# Mutating a helical minibinder against a cupin domain-containing protein

This site on a cupin domain-containing protein poses a mixed chemical problem: its strands present leucine, valine and aromatic side chains, with charged residues close by. A binder has to cover the nonpolar surface while accommodating those charges.

Target sequence: MIITTASAAAAVILGPHGERIRLRCLARRSMLAGACESFDHLRLSPGAHHVLPGQNETENVLYVLRGSLLVGGSPDEPDHLAVDGDLLLARRGTPLHLDAGPLGAELLCLALAAPRRASATRDALARRRAERRTRP

Starting minibinder, 67 residues: SKEERLEAIRALFEAFAERFAAGDEDSREEQIRLLKALFEVARRFLDGEMPLEEFEERGRRILEAMR

This is the structural model for those sequences.
Amino acid sequence: MIITTASAAAAVILGPHGERIRLRCLARRSMLAGACESFDHLRLSPGAHHVLPGQNETENVLYVLRGSLLVGGSPDEPDHLAVDGDLLLARRGTPLHLDAGPLGAELLCLALAAPRRASATRDALARRRAERRTRP
Amino acid sequence: SKEERLEAIRALFEAFAERFAAGDEDSREEQIRLLKALFEVARRFLDGEMPLEEFEERGRRILEAMR
Repeated sequence: MIITTASAAAAVILGPHGERIRLRCLARRSMLAGACESFDHLRLSPGAHHVLPGQNETENVLYVLRGSLLVGGSPDEPDHLAVDGDLLLARRGTPLHLDAGPLGAELLCLALAAPRRASATRDALARRRAERRTRP
Repeated sequence: SKEERLEAIRALFEAFAERFAAGDEDSREEQIRLLKALFEVARRFLDGEMPLEEFEERGRRILEAMR
């Protein structure tokens, strides 16, 4: 049995100029069985910078509850302004750089384990079944 | 309480994540649309705009729509 309290999972990350990121862990894969790698509630003070790494084969979904942030992904793409009510999806392997606007930002972040190579495995199983059918 | 609301939200999103991982990539656009609906329901519930029974019913309907 895994029991998580919001206050026990909270963390504060400090920036070089006193910026703050309050991260409240709602779920982690190590605490819960399932495909959810992490689920976090984040509060970013004005100007705070946070990086969601693109490692671990997860897709990151951001939902902005309040405020605004600039979201940067690839160096070839312009930053994206996200405001309250916006949902952003970063595909596997895409790091996201979050810069909170002048009023800060509050968001939910859900890191989903991408579907495993289930379709490739399913295709391999289907080929084996087809081979059995053609060999009576 | 707020802690109870966060726990209900956590449980719902865990169930979503399991269904998302079991789905195939052909349904991805629909799954993202359903996820946005789930976040909107969660926001209203967290803000106190929705009683628990309604939150649970709407969440269940979204999970049932995932295939």

The structures here are predictions, and every statement about binding rests on computed assessments of their interfaces, with nothing measured. At the start, binder helix 1 lies along target L26, F39 and the loop from L32 to C36, while helix 2 covers target V61, Y63, L65 and L87. Each design is made from the baseline, meaning the best design so far, and compared with it. All mutations are in the binder.

## I9M, R10M and F20W

Together, I9M, R10M and F20W leave predicted binding about the same. On helix 1, M9 still meets target F39, and M10 keeps target A27 but loses L26. W20 retains target L112 while adding packing on L89 and a hydrogen bond to E59. The pose shifts, and gains may offset losses. The baseline is unchanged.

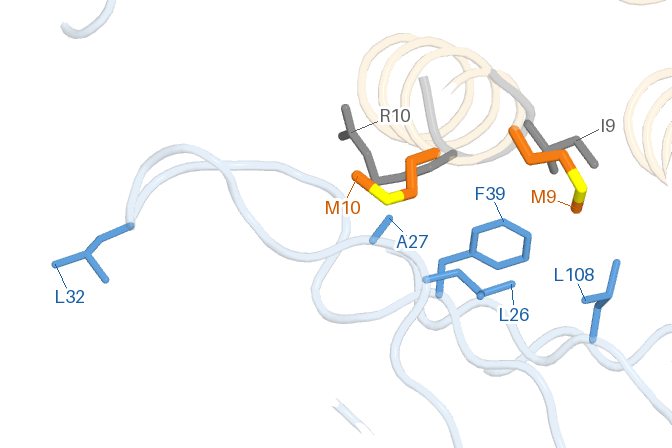
R10M and I9M near target L26, A27 and F39, with old side chains in gray, new ones in orange and target residues in blue. Here and below, any dashes link polar atoms that lie close in one sampled model; the discussion ignores those that don't recur across predictions.

## I9Q

I9Q is expected to hurt binding. The helix 1 isoleucine rests against target F39, whereas the glutamine design cannot be placed reliably on the target. A polar amide probably suits this aromatic neighbor poorly, and I9 stays.

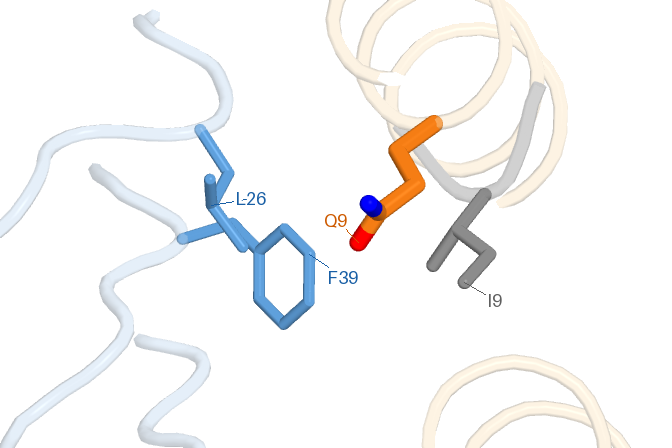
I9Q beside target L26 and F39.

## D26E

The predicted effect of D26E is positive, and this design becomes the baseline. The mutation lengthens an acidic side chain on helix 2 by a methylene group. Neither version makes a lasting contact with the target, so the contacts do not explain the gain.

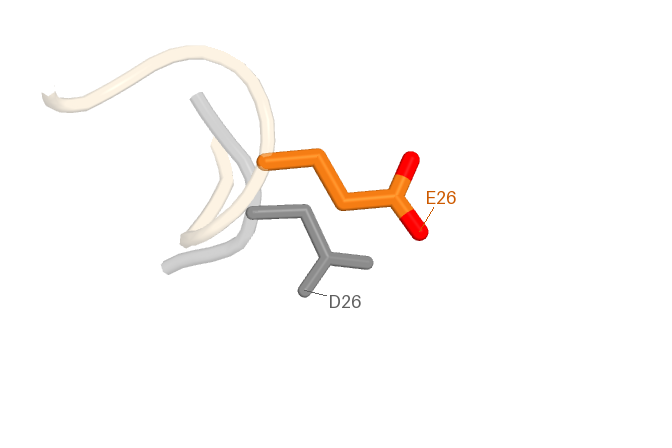
D26E, with no target residue near enough to draw.

## I9V, F13I and F39T

Computed binding goes down sharply with I9V, F13I and F39T. In the baseline, I9 and F13 on helix 1 both meet target F39, while the binder's own F39, on helix 2, sits among target V61, Y63, L87 and L108. The new design has no dependable pose and is dropped. Shrinking all three side chains probably strips away too much nonpolar packing, though their separate costs are unknown.

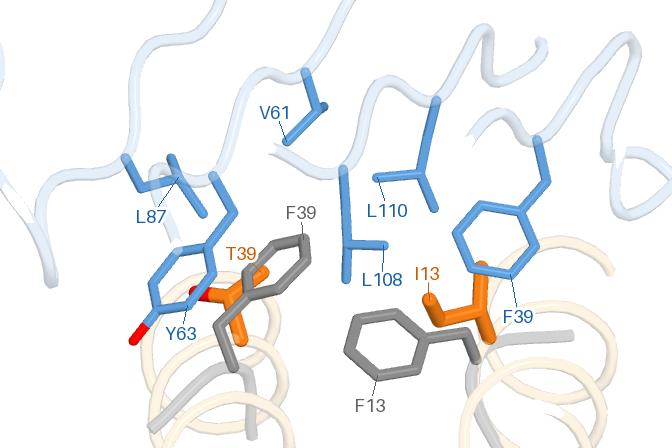
F39T and F13I among target F39, V61, Y63, L87 and L108.

## E14W, E18Y and I32F

E14W, E18Y and I32F are predicted to impair binding greatly. On helix 1, W14 extends the glutamate's contact with target L32 to A27 and C36, while position 18 still only grazes target G34. On helix 2, F32 settles against target L89, which I32 merely brushed. The added contacts do not account for the loss, although the rings may be too bulky together. None is kept.

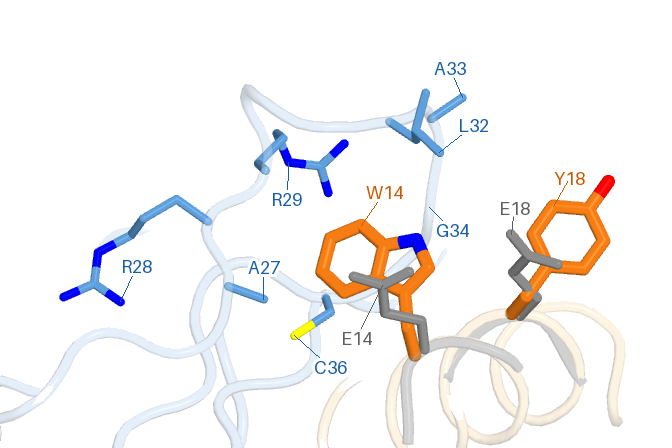
E14W and E18Y near target A27, L32, G34 and C36, with the old binder laid onto the new pose.

## K2R

K2R is expected to help, and it joins E26 in the baseline. Both side chains form a salt bridge from helix 1 to target E106, though arginine also approaches the like charges of target R43 and R66. Elsewhere, binder I9 gains contact with target L108. That packing, or better pairing by the broad guanidinium group, may outweigh the repulsion.

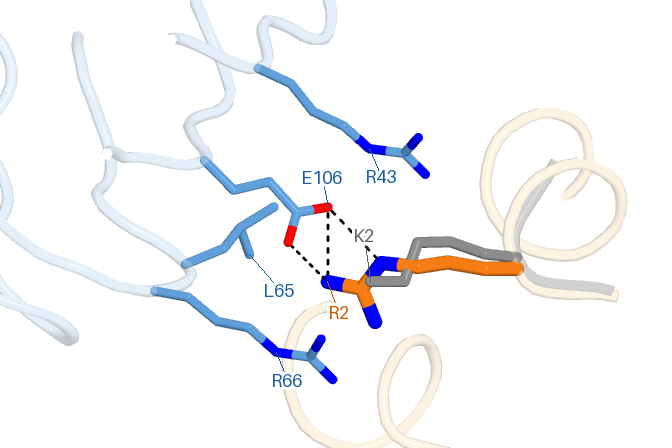
K2R near target R43, R66 and E106, with the old binder laid onto the new pose.

## G23S

G23S makes little difference to computed binding. This loop glycine has no stable target partner, and serine only skims target P115, which seems too little to matter. The baseline keeps glycine.

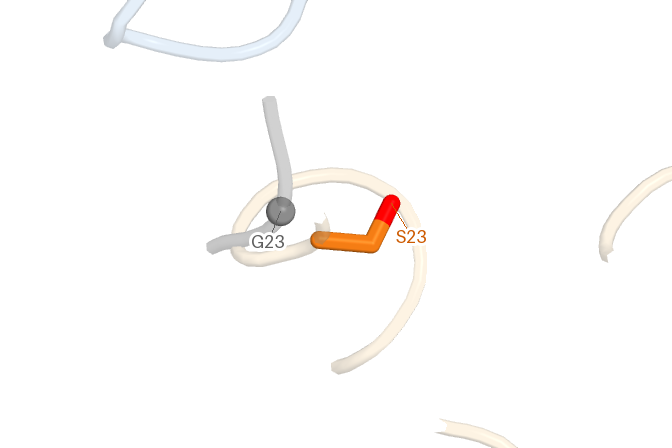
G23S, with no target residue within drawing range.

## R2K, A17V and L35F

The predicted effect of R2K, A17V and L35F is strongly negative, and the baseline stands. K2 keeps the salt bridge to target E106. V17 on helix 1 reaches beyond target C36 to A35, L110 and L112, while F35 on helix 2 keeps target V61 but trades L110 for L87 and L112.

The pose moves, separating binder I9 from target L108 and breaking a salt bridge from binder R43 to target D84. The larger side chains may crowd the interface, but the design also undoes the favorable K2R, so the cause cannot be isolated.

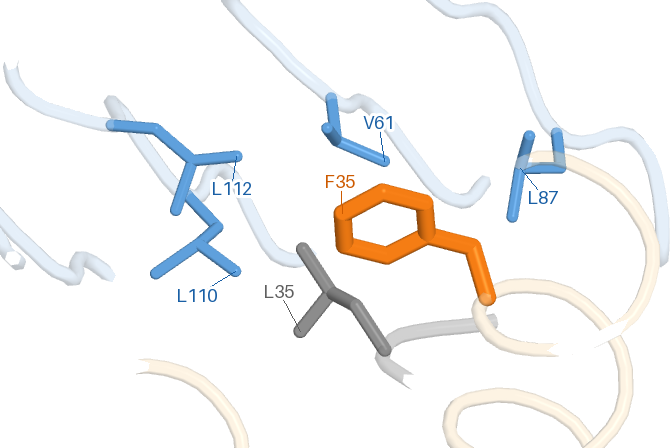
L35F among target V61, L87, L110 and L112.

## F13W, E18V and E26Q

With F13W, E18V and E26Q, computed binding goes down steeply. W13 keeps target F39 and adds L110, V18 loses the glutamate's light touch on target A33 and A35, and position 26 still has no steady partner. Binder I9, E14 and R43 lose target L108, A27 and D84, respectively. The larger ring or the removal of negative charge could be responsible, and none of these mutations carries forward.

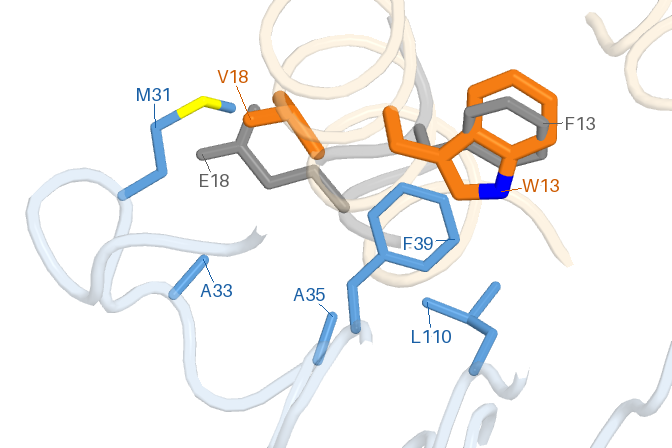
F13W and E18V near target A33, A35, F39 and L110.

## E26H

E26H is predicted to impair binding, so E26 remains. Neither residue holds a target contact, yet the pose changes. Binder F13 and F39 gain target L110 and binder R28 gains target L89, while binder I9 and R43 lose target L108 and D84. Since glutamate also outperforms aspartate here, charge alone is an incomplete explanation, and the effect appears indirect.

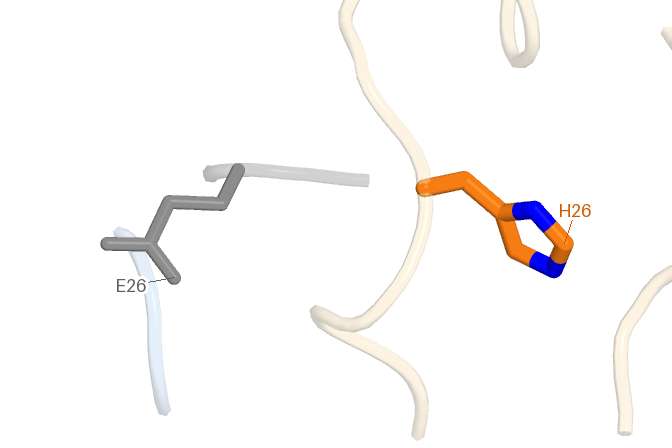
E26H, with the old binder laid onto the new pose and no target residue close enough to show.

## I9L

Predicted binding holds roughly steady with I9L. Leucine keeps target F39 and L108 but loses L26. Next door, binder R10 exchanges its packing on target L26 and A27 for a hydrogen bond to the L26 backbone. Position 9 seems to tolerate another hydrophobic shape of the same size, though the baseline retains isoleucine.

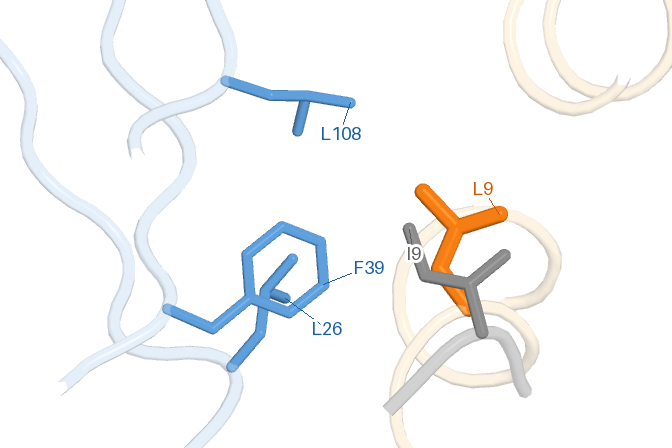
I9L beside target L26, F39 and L108.

## D47Q

D47Q is expected to hurt binding badly. The aspartate on helix 2 forms a salt bridge with target R66, whereas neutral glutamine only brushes target L65 and R66. The binder shifts: its E14 gains target L32, its R2 moves away from target R66, and its I9 loses target L108. The missing charge pair is the likeliest cause, and D47 stays.

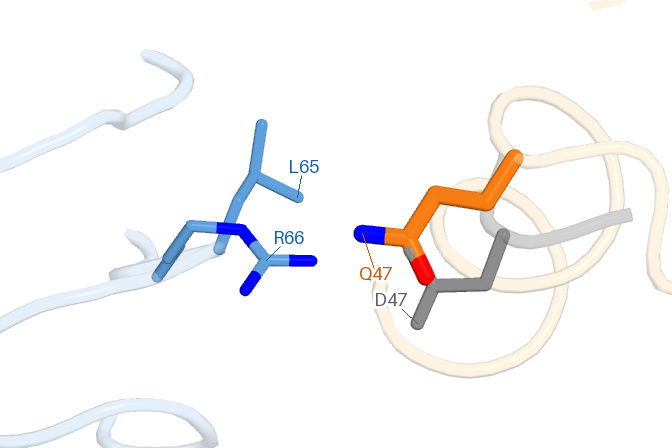
D47Q next to target L65 and R66.

## R28H

R28H has a large negative predicted effect and is not kept. The helix 2 arginine forms a salt bridge with target E59 despite the nearby positive charge of target R91. Histidine, shorter and mostly neutral, makes only a hydrogen bond to E59. Binder I9, R43 and L46 also lose target L108, D84 and L65, respectively. The salt bridge is apparently worth more than relief from the repulsion.

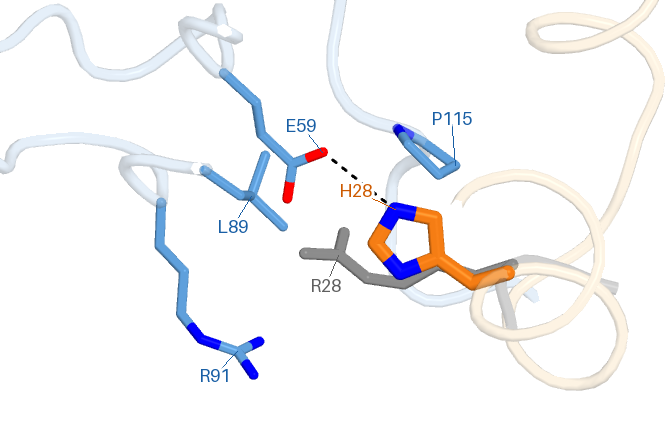
R28H near target E59, L89, R91 and P115.

## E14I, E18D and R43N

Computed binding goes up with E14I, E18D and R43N, and all three enter the baseline. I14 keeps target A27 and adds L32, a natural partner for an aliphatic side chain. Where E18 only skimmed the target loop, the shorter D18 forms a hydrogen bond to the backbone of target A35. On helix 2, N43 preserves packing on target Y63 and L65 but gives up the salt bridge to D84, and binder R10 loses target A27. A better fit to the loop may outweigh these losses, but no single mutation can be credited with the gain.

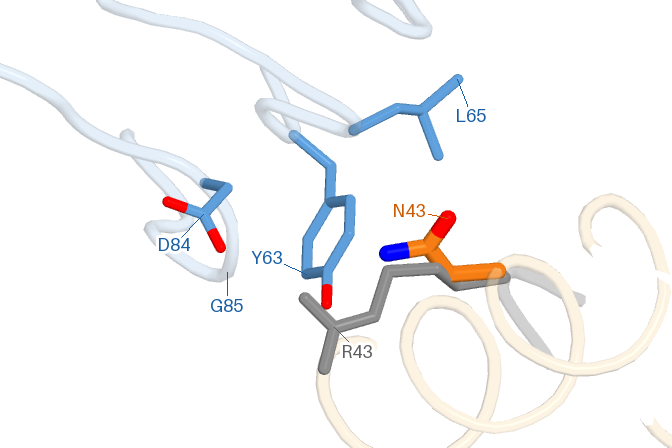
R43N near target Y63, L65, D84 and G85.

## D18L

D18L is predicted to impair binding severely, so D18 remains. The leucine side chain cannot hydrogen bond to the backbone of target A35 and makes only glancing contact with target A33. In the shifted pose, binder F16 and A17 gain target L110 and L32, binder I9 loses target L108, and binder R28 leaves target R91. This single mutation suggests that aspartate helps anchor helix 1 to the loop.

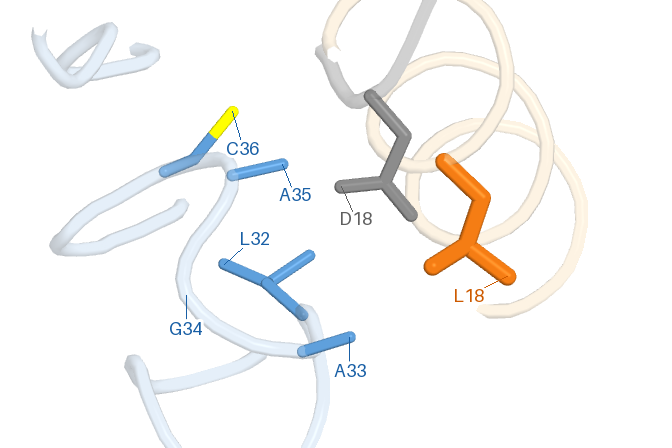
D18L beside the target loop from L32 to C36.

## F13I, A17V and D18F

The combination of F13I, A17V and D18F is expected to hurt greatly and is discarded. I13 keeps target F39 and adds L110, while V17 spreads from target C36 to L32, A35 and L110. F18 replaces the backbone hydrogen bond with packing on target L32 and A33. As the pose changes, binder F39 swaps target V61 for target F39, and binder I9 loses target L108. Losing D18 could be enough to explain the result, although the other mutations may contribute.

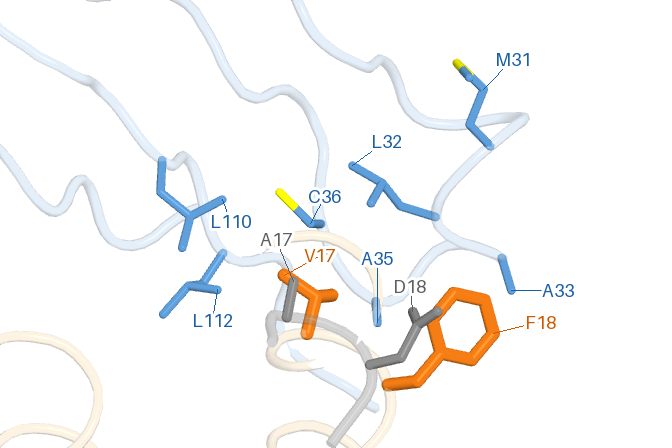
A17V and D18F near target L32, A33, A35, C36 and L110.

## The design with K2R, E14I, E18D, D26E and R43N

The best design overall carries these five mutations, and its predicted binding is far better than that of the start. Its interface is modelled with confidence.

Final sequence: SREERLEAIRALFIAFADRFAAGDEESREEQIRLLKALFEVANRFLDGEMPLEEFEERGRRILEAMR

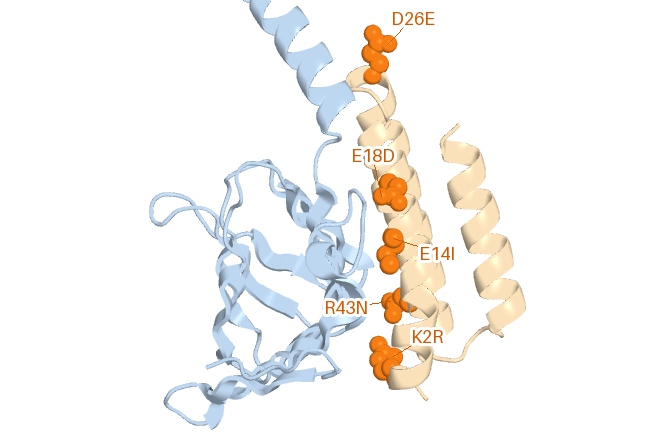
The whole final complex, with the target in pale blue, the binder in pale orange and the side chains that differ from the start as orange spheres.

## What this target wants from a binder

The predictions favor a hydrophobic center of well-matched size. On helix 1, that means isoleucine or leucine at 9 against target F39 and L108, phenylalanine at 13 against target F39, isoleucine at 14 against target A27 and L32, and a small alanine at 17 beside target C36. On helix 2, binder L35 and F39 cover target V61, Y63, L87, L108 and L110. Apart from position 9, these preferences rest on designs with several mutations and are less certain.

Around that center, the predictions favor specific polar partners: arginine at 2 for target E106, aspartate at 18 for the backbone of target A35, arginine at 28 for target E59, and aspartate at 47 for target R66. They also prefer glutamate at binder position 26, for reasons the contacts do not reveal.

The changes they disfavor are a polar residue at 9, shrinking the central side chains together, and removing the polar anchors at 18, 28 or 47. Extra bulk also calls for caution, since designs that include W13, W14, V17, F32 or F35 gain local contacts yet have much poorer predicted binding.